The target is a bacterial DUF6881 domain-containing protein. Its site spans strands, loops and part of a helix, and includes both hydrophobic and charged side chains.

Target sequence: MSRRTYIMVDHVHCHGDMPVRICSELDENRYELRKVEVFRDGSIGYAYDDIEAGPTGLGKLPVPPLEEIAQDPYEIFFPKEITQEEFEQIWKEIVEGAR

Starting nanobody (VHH): QVQLQESGGGLVQAGGSLRLSCTTSGFISSVRFISWFRQAPGEEREFVGAILNLFLGTDYADSVKGRFTISRDNAKNTFYLQMNSLKTEDTAVYYCAAGSTDHYDRVESAKYWGQGTQVTVSS

Modelled complex:
């Protein structure tokens, strides 16, 4: 069975239209399967399969290794790997709680 | 607010090269992508390529892969579209565009547009 990776990326900025936190479930090739975004005002976006809420969609490109995200020359990111259990809790609270 | 201005268009022979510029002002870090689209007479705007602000990716339409390259010069607040091995079918008005969704290849996802620059490729 395909191995999955779960990540959380905090993005430091002052913009309302960009997420401050991005939580993602990635497949073995690092393509996004599920994604949750939290914005500065506390609003949320999410995406899975062909479902999108808010401005959030699944990217068409693989997510780079966390080391590359952390070393972005233009933006301040704090990436980390999280457990499946941590991701599922976030998903339940944000996506299922938003329903 | 983000403002975009294209320049560098012109007439070029098939097989030649041309570099377009998209000069940006305002909060460019407030958008997820900078994309190039093009529109030939009588056609819809079509995606050419994009550079992403989240995670530094680039992507290109199949028709231009290997010939076109997008790059960024932060010191000049400018994005470039380097076009090599130009073909007559590359003739179009080229637009830079920006938006705040993940759908960088959709016209309807672009919130900010430049005015366009004409590229004409002669045989």
């Amino acid at each position: 069975m395909s191995r999955r990776t779960y990540i959380m990326v905090d993005h430091v900025h002052c913009h309302g239209d960009m997420p401050v936190r991005i939580c993602s479930e990635l497949d073995e090739n690092r393509y996004e399967l599920r994604k949750v975004e939290v914005f500065r005002d506390g609003s949320i976006g999410y995406a899975y399969d062909d479902i999108e809420a808010g401005p959030t969609g699944l990217g068409k490109l693989p997510v780079p290794p966390l080391e590359e995200i952390a070393q972005d020359p233009y933006e301040i990111f704090f990436p980390k790997e999280i457990t499946q259990e941590e991701f599922e809790q976030i998903w339940k609270e944000i996506v299922e709680g938003a329903r | 607010q983000v403002q975009l201005q294209e320049s560098g268009g012109g007439l070029v022979q098939a097989g030649g090269s041309l570099r377009l510029s998209c000069t940006t002002s305002g909060f460019i870090s407030s958008v997820r992508f900078i994309s190039w689209f093009r529109q030939a007479p009588g056609e819809e705007r079509e995606f050419v390529g994009a550079i992403l602000n989240l995670f530094l990716g680039t992507d290109y339409a199949d028709s231009v892969k290997g010939r076109f390259t997008i790059s960024r010069d932060n010191a000049k607040n400018t994005f470039y579209l380097q076009m090599n091995s130009l073909k007559t079918e590359d003739t179009a008005v080229y637009y830079c565009a920006a938006g705040s969704t993940d759908h960088y290849d959709r016209v309807e996802s672009a919130k900010y547009w430049g005015q366009g620059t004409q590229v004409t490729v002669s045989s």

All structures here are computed, and every statement about binding comes from a prediction, not a measurement. Residues are numbered sequentially along each chain, not by an antibody scheme. Each mutation is made in the current lead, the best nanobody so far.

What does Phe55→Tyr in CDR2 do? Predicted affinity rises, and this mutant becomes the current lead. Phe55 sits against the target's Val9, Ile22, Pro64, Ile69 and Phe77. Tyrosine occupies the same hydrophobic patch, exchanging Ile22 for Val63. Its hydroxyl has no evident hydrogen-bond partner, so the gain may come from how the ring settles.

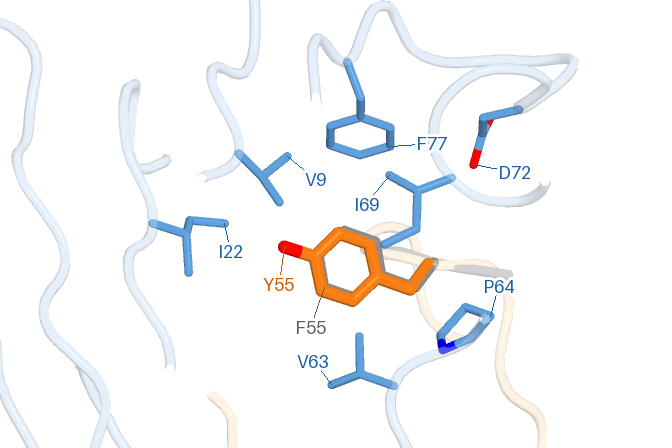
Phe55→Tyr, with the old side chain gray, the new one orange, and target residues including Ile22, Val63 and Phe77 blue. Here and below, any dashes link polar atoms that lie close in one sampled model; the description keeps to bonds found in a majority of the models.

How does Tyr55→Glu fare? Predicted affinity falls sharply. The tyrosine had a defined seat on the hydrophobic patch, whereas this mutant cannot be placed reliably on the target. A likely cause is that a carboxylate is costly to bury among nonpolar side chains.

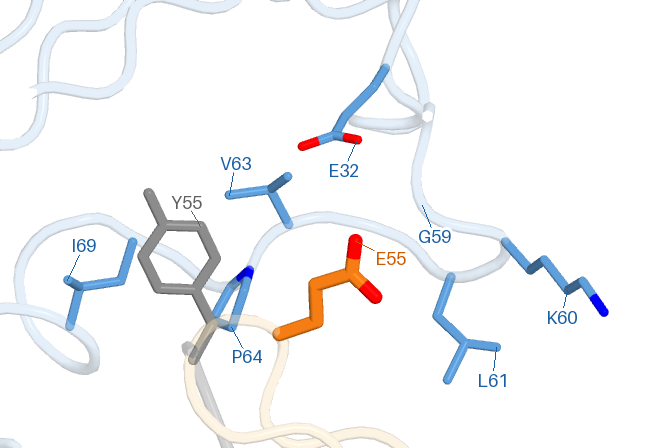
Tyr55→Glu, with target residues including Val63, Pro64 and Ile69.

What about a positive charge, Tyr55→Arg? The result is a large fall in predicted affinity. Arginine leaves the hydrophobic patch for a salt bridge with target Glu32, close to the like-charged target Lys35. Binder Leu56 also loses target Pro73 and Tyr74. The new ion pair apparently cannot replace the ring's packing.

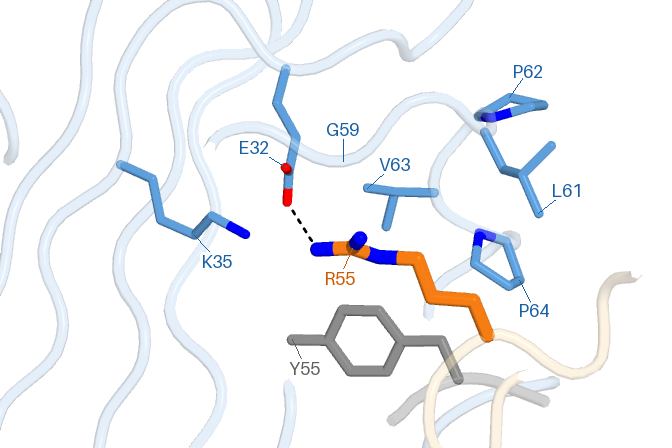
Tyr55→Arg, with target residues including Glu32 and Lys35.

What follows from Tyr55→Val? Predicted affinity drops steeply, so Tyr55 stays. Of the tyrosine's partners, valine reaches only target Pro64. Being hydrophobic seems insufficient here: taken together, these variants suggest that the patch needs the breadth of an aromatic ring.

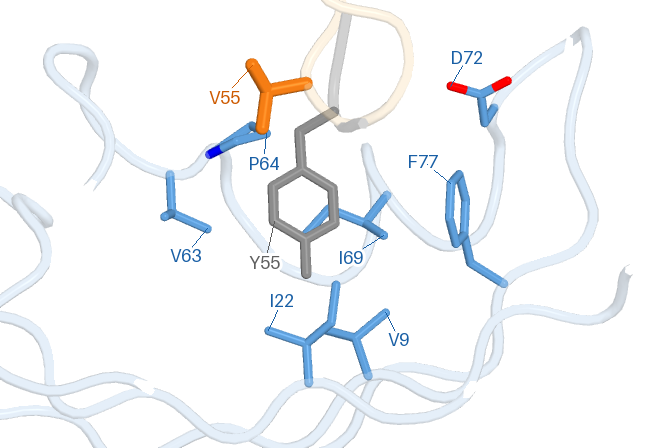
Tyr55→Val, with target residues including Val9, Pro64 and Phe77.

In CDR3, what is the effect of Asp102→Ser? Predicted affinity holds about level, and the current lead keeps Asp102. Both side chains allow a hydrogen bond to the backbone of target Gly57. Serine gives up a salt bridge with target Lys35 but also removes a negative charge near target Glu37, and the two effects may cancel.

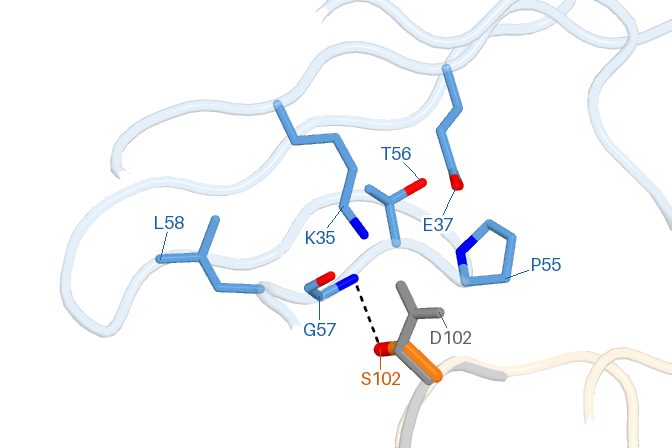
Asp102→Ser, with target residues including Lys35, Glu37 and Gly57.

How does the design respond to Arg32→Ile in CDR1? Predicted affinity falls a long way. Isoleucine still touches target Met18 but cannot make arginine's salt bridge with target Glu37, and binder Tyr55 loses target Val63 and Phe77. A branched, nonpolar residue may suit this partly charged spot poorly and unsettle the packing elsewhere.

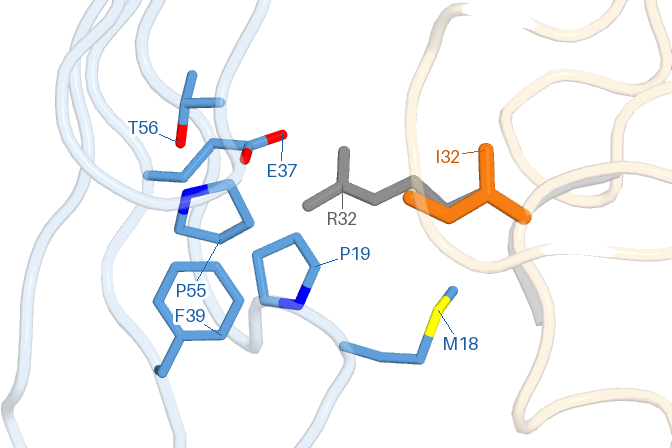
Arg32→Ile, with target residues including Met18 and Glu37.

What happens with Ser100→Arg in CDR3? Predicted affinity falls. Serine only grazes target Asp17 and Pro55, while arginine forms a salt bridge with Asp17. However, binder Ser30, Leu54 and His103 lose their packing against target His15, Met18 and Glu52, respectively. Accommodating the long side chain may cost more than the bridge returns.

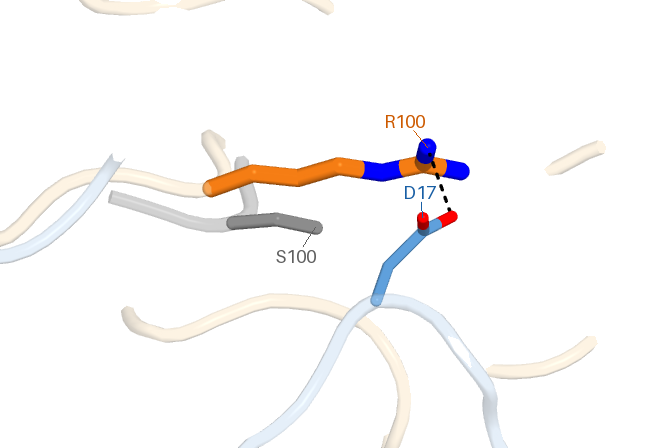
Ser100→Arg, with target Asp17.

Where does Leu54→Tyr in CDR2 take the design? Its predicted affinity goes down. Tyrosine retains leucine's contacts with target Met18 and Phe77 and adds Ile22, but binder His103 no longer rests against target Glu52. The local contacts do not explain the decline, though the larger ring might shift the nanobody's seating.

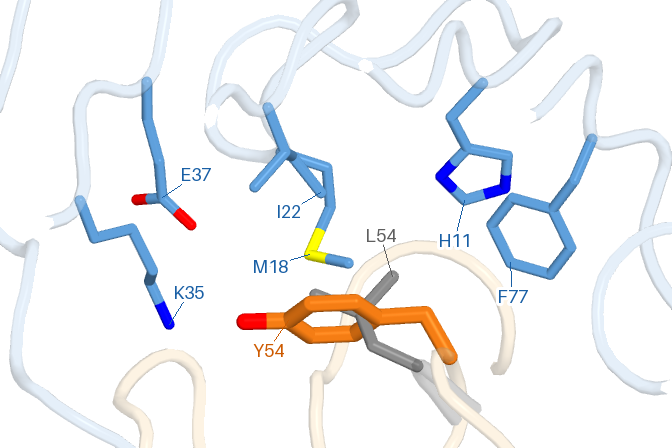
Leu54→Tyr, with target residues including Met18, Ile22 and Phe77.

What comes of Arg32→Lys? Predicted affinity is essentially unchanged, and Arg32 stays. Lysine preserves the contact with target Met18 and the salt bridge with Glu37, while also touching target Pro19 and approaching the like-charged Lys35. One flexible, positive side chain seems to stand in for the other.

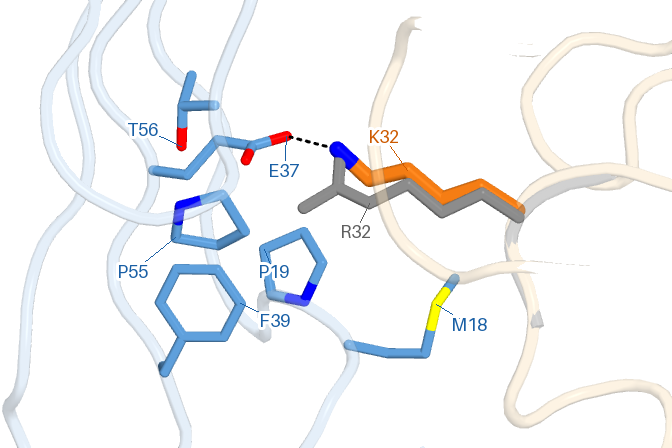
Arg32→Lys, with target residues including Met18, Pro19 and Glu37.

How does Asp105→Phe in CDR3 compare with the current lead? It lowers predicted affinity. A salt bridge with target Lys60 gives way to packing against that lysine. Binder Arg106 gains a salt bridge with target Glu52, among other new contacts, but binder Leu54 loses target Met18 and binder Tyr55 loses target Phe77. An acid appears to be the better partner for this lysine.

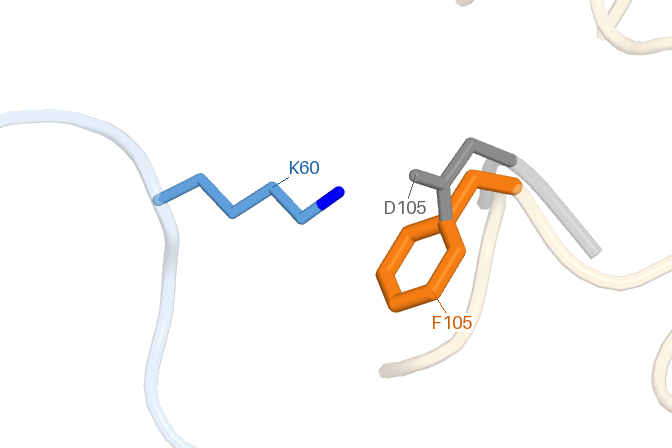
Asp105→Phe, with target Lys60.

What does Thr58→Phe in CDR2 bring? Predicted affinity rises, and the mutant becomes the current lead, carrying Tyr55 and Phe58. Old and new residues alike only brush target Leu61, so the benefit is probably indirect. Binder Leu52 now meets target Leu61, and binder Leu54 adds target Pro19 and Ile22, although binder Leu56 loses target Asp72. The ring may help arrange CDR2.

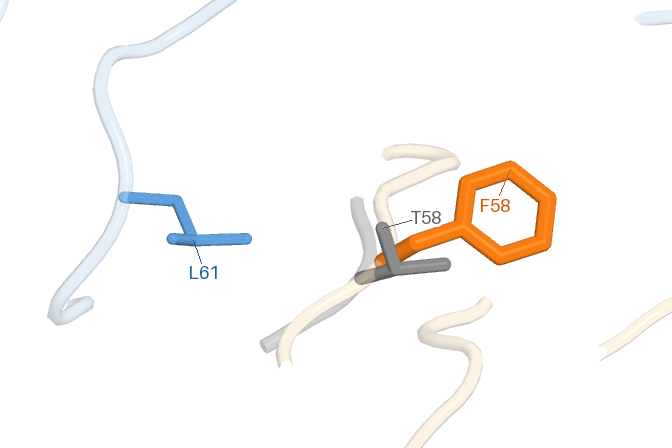
Thr58→Phe, with target Leu61.

And Asn53→Gly, in the same loop? Predicted affinity falls heavily. Neither residue makes more than glancing contact with target Glu75 and Phe77. Yet binder Leu52, Leu54 and Tyr104 lose target Leu61, Pro19 and Lys60, respectively. Glycine frees the backbone, which may loosen a loop shape that asparagine supports.

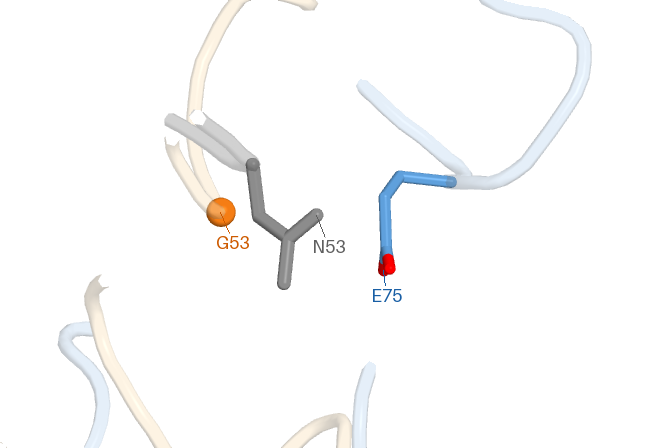
Asn53→Gly, with target Glu75.

How does Arg32→Asn turn out? Predicted affinity stays about the same, and the mutation is not kept. Asparagine maintains contact with target Met18, shedding both the salt bridge with target Glu37 and the like-charge approach to Lys35. The bridge therefore looks dispensable. Isoleucine's trouble may instead have been its shape or lack of polarity, although it was tried in an earlier lead.

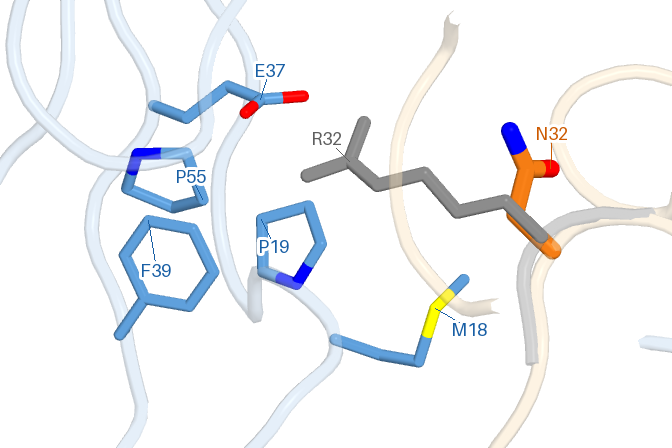
Arg32→Asn, with target residues including Met18 and Glu37.

What is the outcome of Val31→Glu in CDR1? Predicted affinity declines. Valine scarcely reaches target Met18, whereas glutamate puts a negative charge near target Asp17. Binder Arg32 loses target Met18, and binder Leu54 loses target Phe77. Repulsion plausibly disturbs the fit, despite a new salt bridge between binder Arg72 and target Glu75.

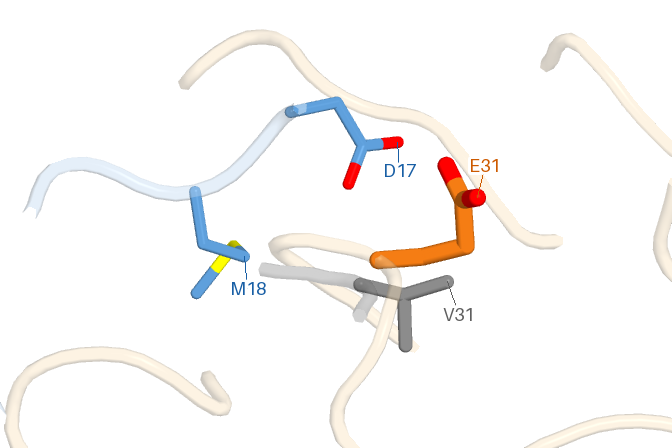
Val31→Glu, with target Asp17 and Met18.

With Phe58 now present, what does Arg32→Lys do? Predicted affinity again hardly moves, so Arg32 remains. Lysine keeps the packing with target Met18 and the bridge to Glu37. It also avoids arginine's closeness to target Lys35, with no evident benefit.

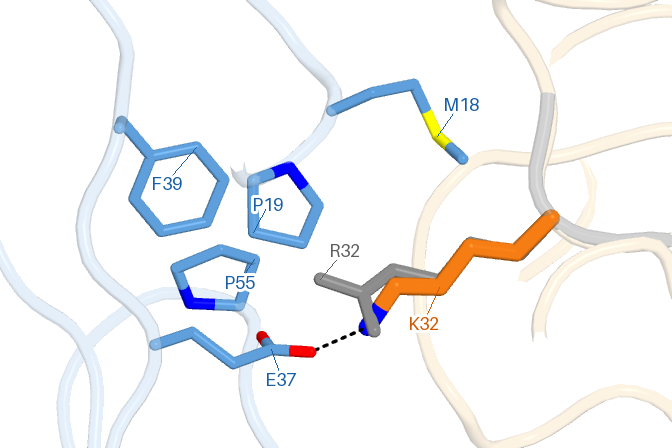
Arg32→Lys, with target residues including Met18, Glu37 and Phe39.

How does Phe58→Tyr perform? There is no clear change in predicted affinity, and the current lead retains Phe58. Both rings lie at the fringe of target Leu61. The added hydroxyl seems immaterial, consistent with the ring itself being the useful feature.

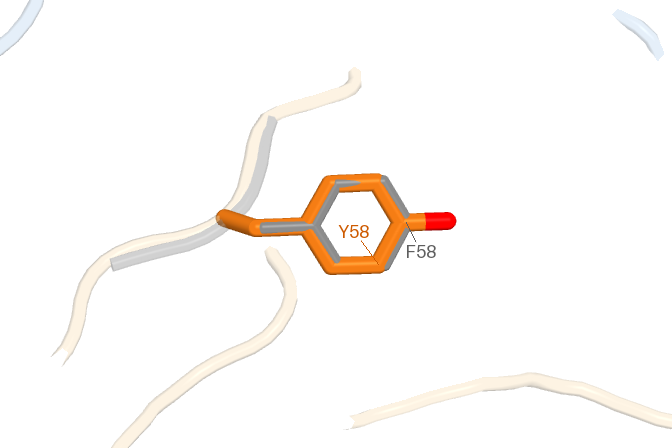
Phe58→Tyr, with no target residue near enough to be drawn.

What of Phe58→Asp? Predicted affinity falls far below that of the current lead. Direct contact with target Leu61 remains marginal, but packing that arrived with phenylalanine disappears: binder Leu52 leaves target Leu61, and binder Leu54 leaves target Pro19. This supports the idea that a ring here organizes CDR2 in a way that a small acid cannot.

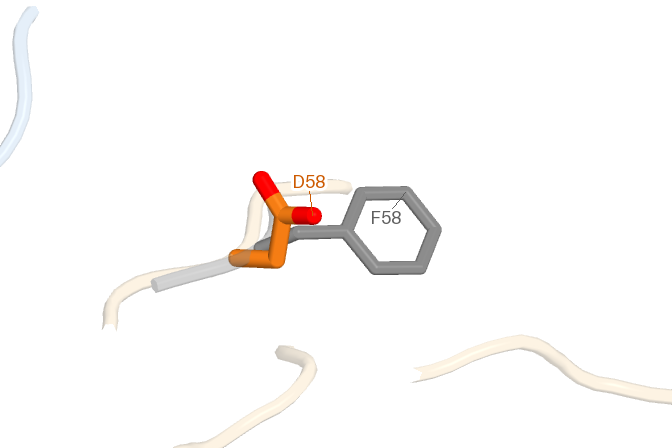
Phe58→Asp, with no target residue within drawing range.

What results from Ser100→Ile in CDR3? Predicted affinity is roughly steady, and Ser100 stays. Isoleucine rests against target Asp17, which serine only skims, and binder Thr101 gains contact with target Pro55. As with arginine at this position, closer contact with target Asp17 brings no predicted advantage.

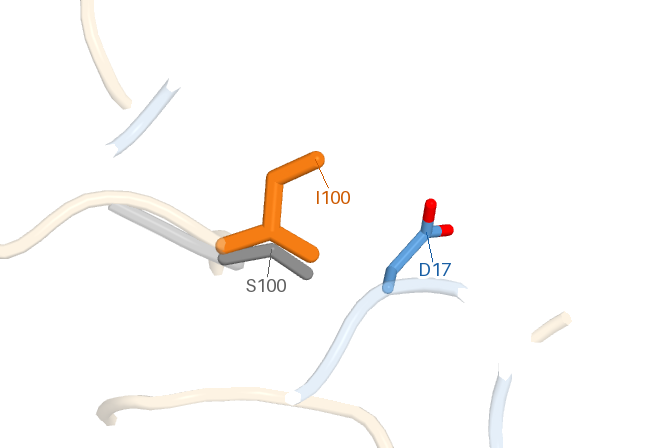
Ser100→Ile, with target Asp17.

The best design overall is Phe55→Tyr/Thr58→Phe. Its predicted affinity is far above that of the starting nanobody, and its interface is modelled with confidence.

Final sequence: QVQLQESGGGLVQAGGSLRLSCTTSGFISSVRFISWFRQAPGEEREFVGAILNLYLGFDYADSVKGRFTISRDNAKNTFYLQMNSLKTEDTAVYYCAAGSTDHYDRVESAKYWGQGTQVTVSS

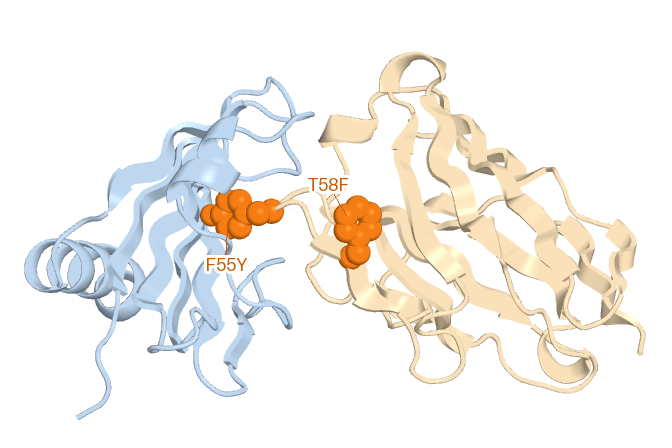
The whole final complex, with the target pale blue, the binder pale orange, and the side chains changed by Phe55→Tyr/Thr58→Phe as orange spheres.

Against this target, the predictions favor an interface built around CDR2. Binder position 55 needs an aromatic ring, preferably tyrosine, on the patch formed by target Val9, Val63, Pro64, Ile69 and Phe77. Binder leucines at 52, 54 and 56 extend that packing, with leucine preferred over tyrosine at 54. Asn53 and an aromatic residue at 58 are favored despite little direct contact, probably because they shape the loop.

Around this core, the predictions favor polar residues suited to the nearby charges. Binder position 32 accepts arginine, lysine or asparagine, position 102 accepts aspartate or serine, and position 105 does better with aspartate than phenylalanine opposite target Lys60. Position 100 tolerates serine or isoleucine.

The binder changes to avoid are a charged or small side chain at 55, glycine at 53, aspartate at 58, isoleucine at 32, glutamate at 31 and arginine at 100. Throughout, the predictions favor preserving CDR2's hydrophobic packing over gaining a salt bridge at its expense.